Engineer: The target is a P-II family nitrogen regulatory protein from Bacteroidales, and the site is a mostly helical surface. The binder is an antibody Fv, numbered sequentially along each chain.

Target: MKLIVVMSVEDVKDSILAILQKASVPVLSMVDTKGMKPAVSLAFAASWLGKEKQIYNSLLYFSFTDEEKANRVVSLIDEYNNQEKCIFPAHAFVLPVENSSLK

Starting design: VH: EVQLVESGGGLVQPGGSLRLSCAASGFTDSDLLLHWVRQAPGKGLEWVASIRTGNGRTYYADSVKGRFTISADTSKNTAYLQMNSLRAEDTAVYYCARFPRHGREGDGFAYWGQGTLVTVSS VL: DIQMTQSPSSLSASVGDRVTITCRASQSVANHLAWYQQKPGKAPKLLIYSASRLGSGVPSRFSGSRSGTDFTLTISSLQPEDFATYYCQQNFLLGDWPVTFGQGTKVEIK

Backbone model:
């Protein structure tokens, strides 16, 4: 059993959900998140360009699934990112499940 | 000006082969997603195959898998559709097209050729 | 596979009428849907892309909308040049996911 984790900006939520459905991931959890880029180098820019938000609306999608479906999600997300010219690509990660209370 | 021009249509017997060409001109981008779409007489539009020329990735409709092969020659800005084992139901006007979904930033309109007729008949 | 169910198959309308054509996807395609116009003997012309965005040079009387897997093309005031056949198309081309057209809607002027 694997844990698939996908992260994206909110604007592409429906595209990510369609990809998860295409990969036959029938059960998923979705969490509203705030994306943030640390502003170490942006502190100088903000002082003379005005203040841009370093926080953006994003989503975390996760599901416990088999390895085949998890790898298919990664492959489809990679293909999606390569086809779209986007500032905020989606990210997919597969993690092993070492133990669980349910089977 | 951007143009797509199909060629290679004609009359062929069932079981025969034909190669269609789609010449693209006026594009400044070497990485194109090119499509073949067909329309049988009096019928609707049916997608056939696609190719992304930058990486060679291909996509096929189930109705043509194993019989048709899409390819591209980027030095000539030309895509090809090799059609083998032709059947009567392959009779159609074949269009090549580019869809804005895979175009440049600031998507314009899709480009379509004029079409080339393929007739598969005894 | 994704099926696109387009309705009606044909309609008759008068110049100035508001015309609505619908298209339903059998599963989510997000906003990856386009609308095309085709006149007899001509190649299709893009009207709407990304479900609701107007193609270049397309008159503003054309509009598209989405509600889930239901998509609508609206012509706010039909003109004589708008009598044609209209197709929806899902174009979320990933992996082995095909491109799919609806069956078409013929718009005839009464």
């Amino acid at each position: 059993m694997k844990l698939i984790v996908v992260m994206s900006v909110e604007d592409v939520k429906d595209s990510i959900l369609a990809i998860l459905q295409k990969a036959s991931v029938p059960v998923l959890s979705m969490v509203d998140t705030k994306g943030m880029k640390p502003a170490v180098s942006l502190a100088f820019a903000a002082s003379w360009l005005g203040k841009e938000k370093q926080i953006y609306n994003s989503l975390l999608y996760f599901s416990f699934t088999d390895e085949e479906k998890a790898n298919r999600v990664v492959s489809l997300i990679d293909e999606y990112n390569n086809q779209e010219k986007c500032i905020f690509p989606a990210h997919a990660f597969v993690l092993p499940v070492e133990n669980s209370s349910l089977k | 000006e951007v143009q797509l021009v199909e060629s290679g249509g004609g009359l062929v017997q069932p079981g025969g082969s034909l190669r269609l060409s789609c010449a693209a001109s006026g594009f400044t981008d070497s990485d194109l997603l090119l499509h073949w779409v067909r329309q049988a007489p009096g019928k609707g539009l049916e997608w056939v195959a696609s190719i992304r020329t930058g990486n060679g990735r291909t996509y096929y409709a189930d109705s043509v898998k194993g019989r048709f092969t899409i390819s591209a020659d980027t030095s000539k800005n030309t895509a090809y559709l090799q059609m083998n084992s032709l059947r009567a139901e392959d009779t159609a006007v074949y269009y090549c097209a580019r869809f804005p979904r895979h175009g440049r930033e600031g998507d314009g309109f899709a480009y379509w050729g004029q079409g080339t007729l393929v007739t598969v008949s005894s | 596979d994704i099926q696109m169910t387009q309705s009606p198959s044909s309609l008759s309308a008068s110049v100035g009428d508001r015309v609505t054509i619908t298209c339903r996807a059998s599963q989510s395609v997000a906003n990856h849907l386009a609308w095309y116009q085709q006149k007899p003997g001509k190649a299709p012309k893009l009207l709407i892309y990304s479900a609701s965005r107007l193609g270049s040079g397309v008159p503003s009387r054309f509009s598209g909308s989405r509600s889930g897997t239901d998509f609508t093309l609206t012509i706010s005031s039909l003109q004589p040049e708008d009598f044609a056949t209209y197709y929806c198309q899902q174009n979320f081309l990933l992996g082995d996911w095909p491109v799919t057209f609806g069956q078409g809607t013929k718009v005839e002027i009464k």

Analyst: All structures and outcomes here come from computational prediction rather than measurement.

Engineer: Take light-chain A30->N, L93->Q and W97->Y. A30 rests against target D14, L93's backbone hydrogen-bonds to target Q83, and W97 lies against target K22.

Analyst: The design ranks far worse than the start. It has no reliable placement, so contacts cannot explain why.

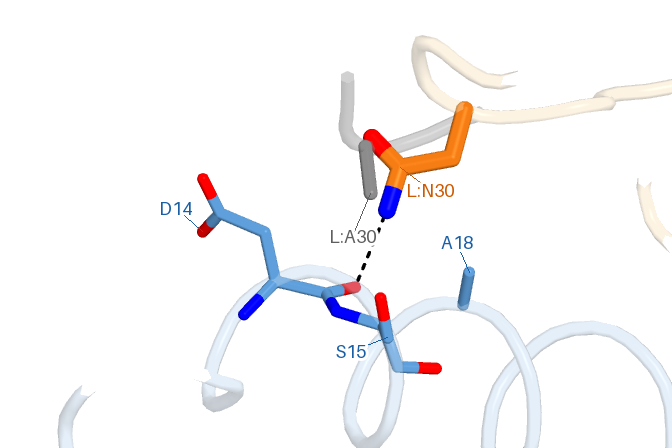
Light-chain A30->N near target D14, S15 and A18, with the old side chain gray, the new orange and the target blue. Each close-up shows one of several predicted models, with close polar atoms joined by dashes; the description keeps to bonds found in a majority of the models.

Engineer: What about heavy-chain Y59->D and light-chain A30->D? Y59 hydrogen-bonds to target E79, and A30 meets target D14.

Analyst: A large predicted loss, with no dependable pose. Both mutations put acids near target acids, so repulsion is plausible.

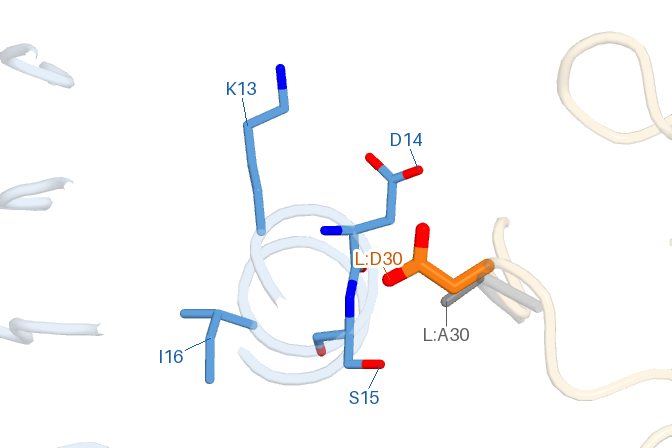
Light-chain A30->D, overlaid on the earlier pose, with target K13, D14, S15 and I16.

Engineer: And light-chain F92->Q, G95->Y and W97->Y? On the target, F92 covers S15, A18, I19 and Y80, G95's backbone hydrogen-bonds to E79, and W97 touches K22.

Analyst: Predicted affinity is much lower, and placement is uncertain. Glutamine may suit that largely hydrophobic patch poorly, or replacing glycine may crowd the loop.

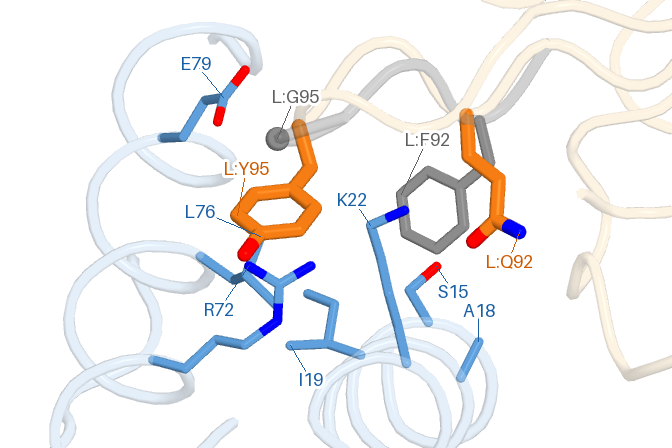
Light-chain F92->Q and G95->Y on the earlier pose, with target A18, I19, L76 and E79.

Engineer: Consider heavy-chain R101->N and light-chain A30->M. R101 grazes target E84, while A30 adjoins target D14.

Analyst: The pair is predicted to be strongly deleterious. No trustworthy pose emerges; methionine may need more room than this position offers.

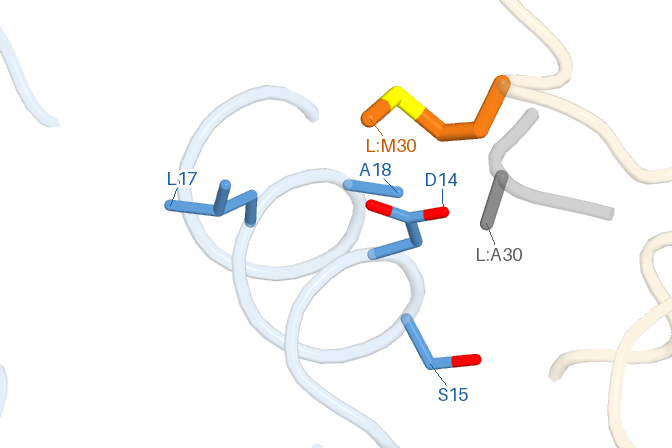
Light-chain A30->M beside target D14, S15, L17 and A18.

Engineer: Suppose light-chain A30->M, beside target D14, comes with light-chain L94->Y? L94 nestles against target I19, E79 and Y80.

Analyst: That ranks far worse, without a settled pose. Added bulk at either position could be responsible. The start remains the best design so far.

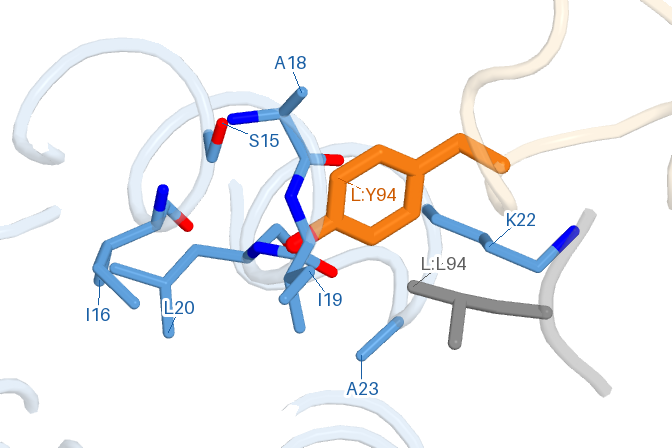
Light-chain L94->Y on the earlier pose, with target A18, I19 and K22.

Engineer: How about heavy-chain L32->I, R52->N and E105->Y? L32 has no stable contact, R52 brushes target Q83, and E105 leans on target K85.

Analyst: A predicted gain, and all three carry forward. The pose shifts: N52 hydrogen-bonds to target N82, Y105 lies against target Y80 and Q83, and I32 still lacks steady contact. The compact amide or the aromatic packing may help, but neither is isolated.

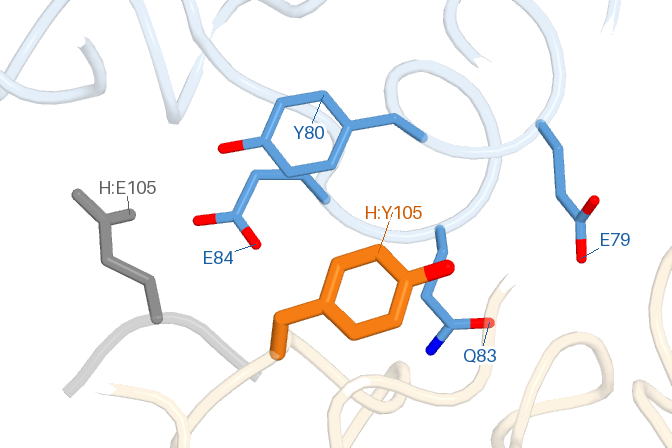
Heavy-chain E105->Y, with the old binder overlaid on the new pose, near target E79, Y80, Q83 and E84.

Engineer: From there, heavy-chain N55->Q and R104->H with light-chain L94->Y? N55 grazes target N82, R104 skims target Q83 to K85, and L94 contacts target I19, L76, E79 and Y80.

Analyst: Predicted affinity is far lower. Q55 rests on target N82, but Y94 trades leucine's contacts for target Q83. Both designs containing Y94 fare badly, suggesting the ring fits leucine's niche poorly.

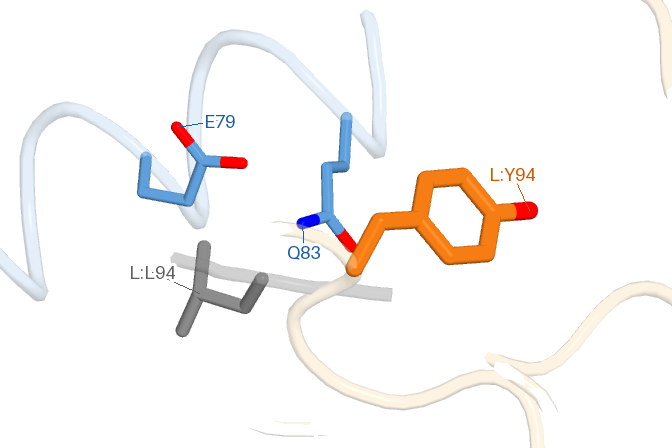
Light-chain L94->Y in the new pose, old binder superimposed, with target E79 and Q83.

Engineer: What of light-chain S28->L, A30->R and G95->K? S28 brushes target A18 and Q21, A30 meets target D14 and S15, and G95's backbone bonds to target E79.

Analyst: A large predicted loss, leaving placement unresolved. Arginine could in principle pair with target D14, but these longer side chains may simply not fit.

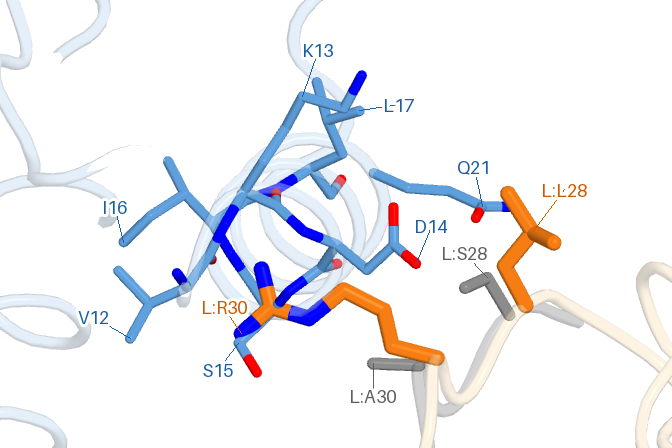
Light-chain A30->R and S28->L on the earlier pose, with target D14, S15 and Q21.

Engineer: Then heavy-chain G103->Y with light-chain A30->V and D96->G? G103 skims target Q83, A30 touches target D14 and S15, and D96 salt-bridges target R72.

Analyst: It ranks worse. In a shifted pose, Y103 reaches target V12 and C86, V30 keeps only target D14, and G96 merely grazes target E79. The bridge to R72 disappears, as does light-chain R66's to D14, perhaps outweighing the new contacts.

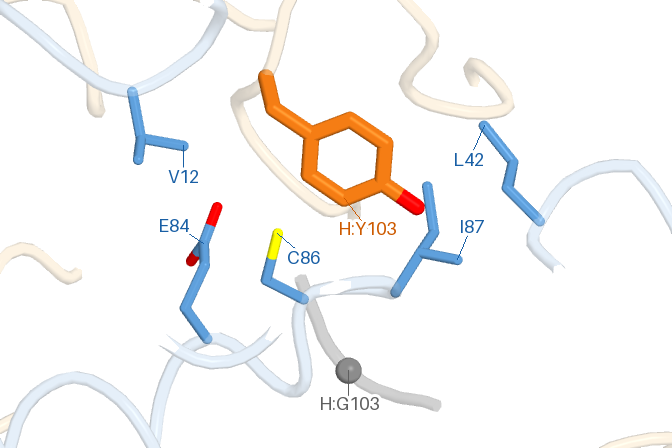
Heavy-chain G103->Y in the new pose, old binder superimposed, with target V12, E84 and C86.

Engineer: And heavy-chain L33->I, R57->S and Y105->K? L33 brushes target Q83, R57 salt-bridges target E79, and Y105 contacts target Y80 and Q83.

Analyst: Predicted affinity is lower. I33 settles against target Q83, but S57 has no steady partner and K105 only skims target E84. Losing the charge pair and the packing probably costs more than isoleucine adds.

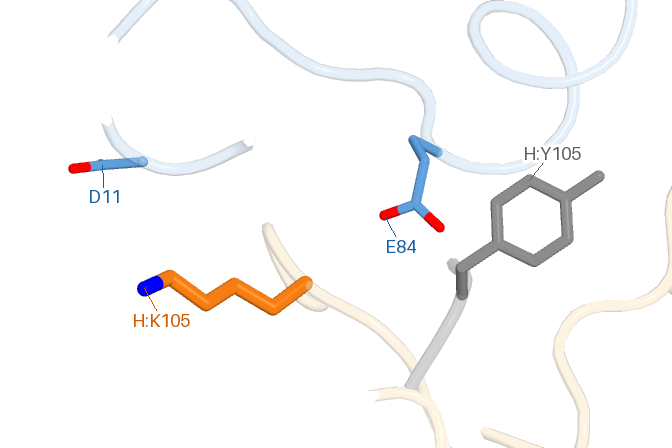
Heavy-chain Y105->K in the new pose, old binder superimposed, with target D11 and E84.

Engineer: Take heavy-chain R104->F and Y105->F with light-chain G95->L. R104 grazes target Q83 to K85, Y105 meets target Y80 and Q83, and G95's backbone bonds to target E79.

Analyst: Together they are predicted to be strongly deleterious. F104 moves to target D11 and V12, and F105 to target I87. L95 keeps the backbone bond and packs against target L76 and E79. Leaving target Y80 may matter, though the contacts don't explain so large a loss.

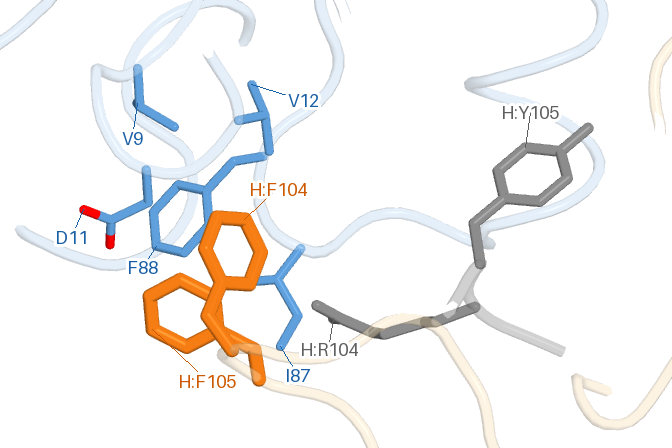
Heavy-chain Y105->F and R104->F in the new pose, old binder superimposed, with target D11, V12 and I87.

Engineer: What about heavy-chain G103->V and light-chain W97->Y? G103 lightly touches target Q83, and W97 covers target A18 and K22.

Analyst: A predicted loss. Neither new residue holds a steady contact, and heavy-chain R57 and Y59 lose their bonds to target E79. New bonds to target D11 and K85 apparently don't compensate.

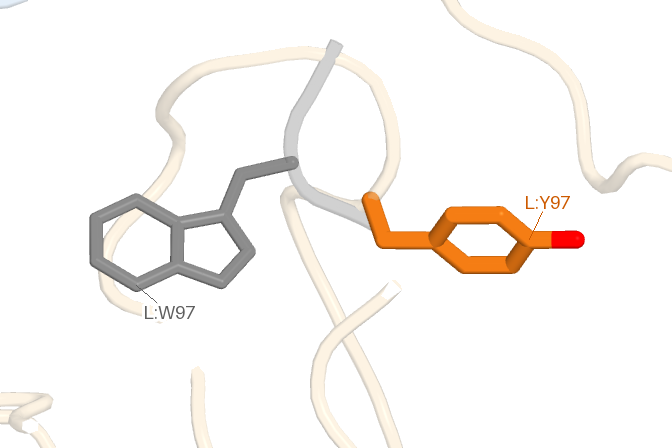
Light-chain W97->Y in the new pose, old binder superimposed, with no target residue close enough to draw.

Engineer: And heavy-chain Y105->F with light-chain F92->W? Y105 rests on target Y80 and Q83, and F92 on target S15, A18, I19 and Y80.

Analyst: This ranks worse. W92 keeps the same neighbors, but F105 loses target Y80 and heavy-chain Y59 loses target E79. Even conservative aromatic swaps may disturb contacts elsewhere.

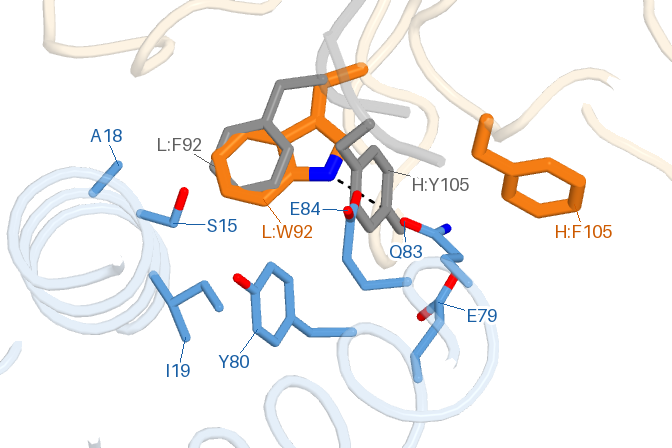
Light-chain F92->W and heavy-chain Y105->F with target S15, A18, I19, Y80 and Q83.

Engineer: How about heavy-chain D31->S and light-chain L94->E? D31 salt-bridges target K85, and L94 sits against target I19, L76, E79 and Y80.

Analyst: Predicted affinity is much lower, with no credible pose. Serine gives up a charge pair, while glutamate would face hydrophobic residues and another acid; either could hurt.

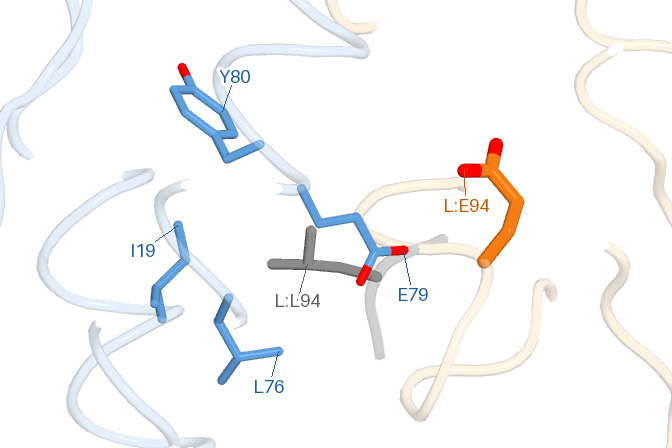
Light-chain L94->E on the earlier pose, with target I19, L76, E79 and Y80.

Engineer: Consider heavy-chain Y105->E and light-chain L33->F. Y105 contacts target Y80 and Q83, while L33 has no stable target contact.

Analyst: The pair is predicted to be beneficial and becomes the best design so far. The restored E105 now packs against target V12 and Y80 and hydrogen-bonds to target S15 and Y80, despite the like charge of target E84 nearby. Heavy-chain R101 gains packing against target K85. The hydrogen bonds may explain the gain; F33 has no steady contact, so any contribution is probably indirect.

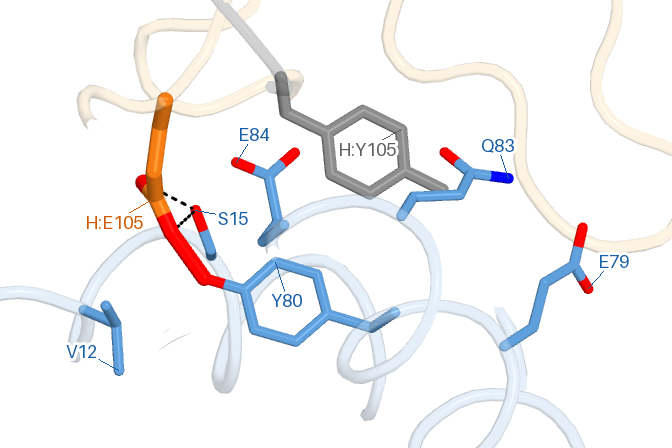
Heavy-chain Y105->E among target V12, S15, Y80, Q83 and E84.

Engineer: From that design, heavy-chain D31->W and Y59->R with light-chain F92->M? D31 pairs with target K85, Y59 hydrogen-bonds to target E79 and Q83, and F92 covers target S15, A18, I19 and Y80.

Analyst: It ranks far worse and cannot be placed reliably. Giving up a salt bridge and two interface rings together is a plausible cause.

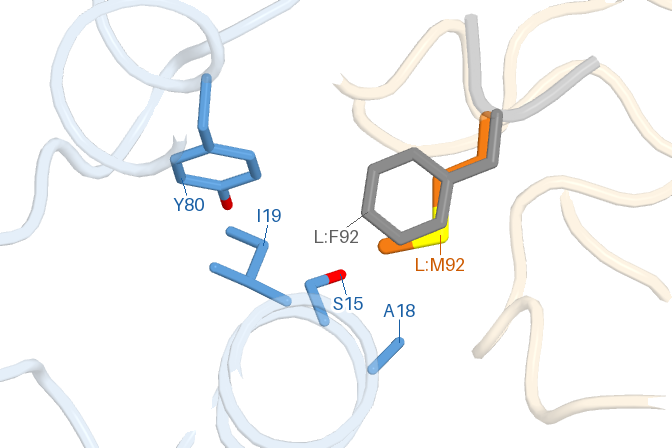
Light-chain F92->M with target S15, A18, I19 and Y80.

Engineer: Which design is best overall?

Analyst: The one carrying heavy-chain L32->I and R52->N and light-chain L33->F, with heavy-chain E105 restored. It ranks far better than the start, and its predicted interface is moderately confident.

Final design: VH: EVQLVESGGGLVQPGGSLRLSCAASGFTDSDILLHWVRQAPGKGLEWVASINTGNGRTYYADSVKGRFTISADTSKNTAYLQMNSLRAEDTAVYYCARFPRHGREGDGFAYWGQGTLVTVSS VL: DIQMTQSPSSLSASVGDRVTITCRASQSVANHFAWYQQKPGKAPKLLIYSASRLGSGVPSRFSGSRSGTDFTLTISSLQPEDFATYYCQQNFLLGDWPVTFGQGTKVEIK

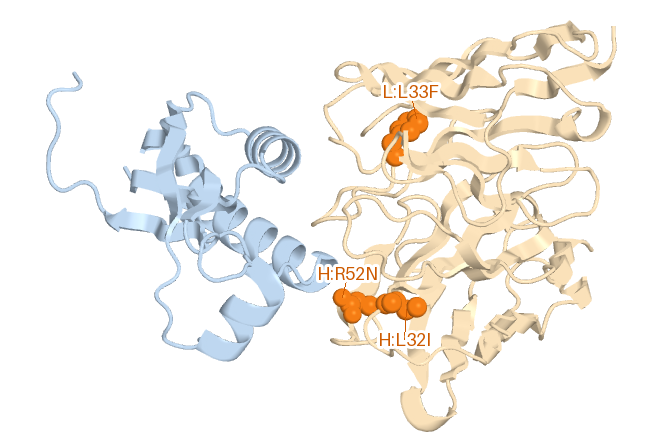
The final complex, target pale blue and binder pale orange, with side chains that differ from the start as orange spheres.

Engineer: So what does this target want from a binder?

Analyst: The predictions favor a hydrophobic center, with light-chain F92 and L94 against target I19 and Y80, and light-chain W97 against target K22. Small residues are favored at light-chain A30 and G95, with the backbones of light-chain L93 and G95 bonding to target Q83 and E79.

Around that center they favor complementary charges: heavy-chain D31 with target K85, heavy-chain R57 with target E79, light-chain R66 with target D14, and light-chain D96 with target K22 and R72. Heavy-chain N52, Y59 and E105 supply hydrogen bonds.

They disfavor enlarging light-chain A30 or G95, replacing light-chain F92 or W97, putting a ring or an acid at light-chain L94, and sacrificing bonds to target E79. Because the mutations come in groups, each single-position preference remains an inference.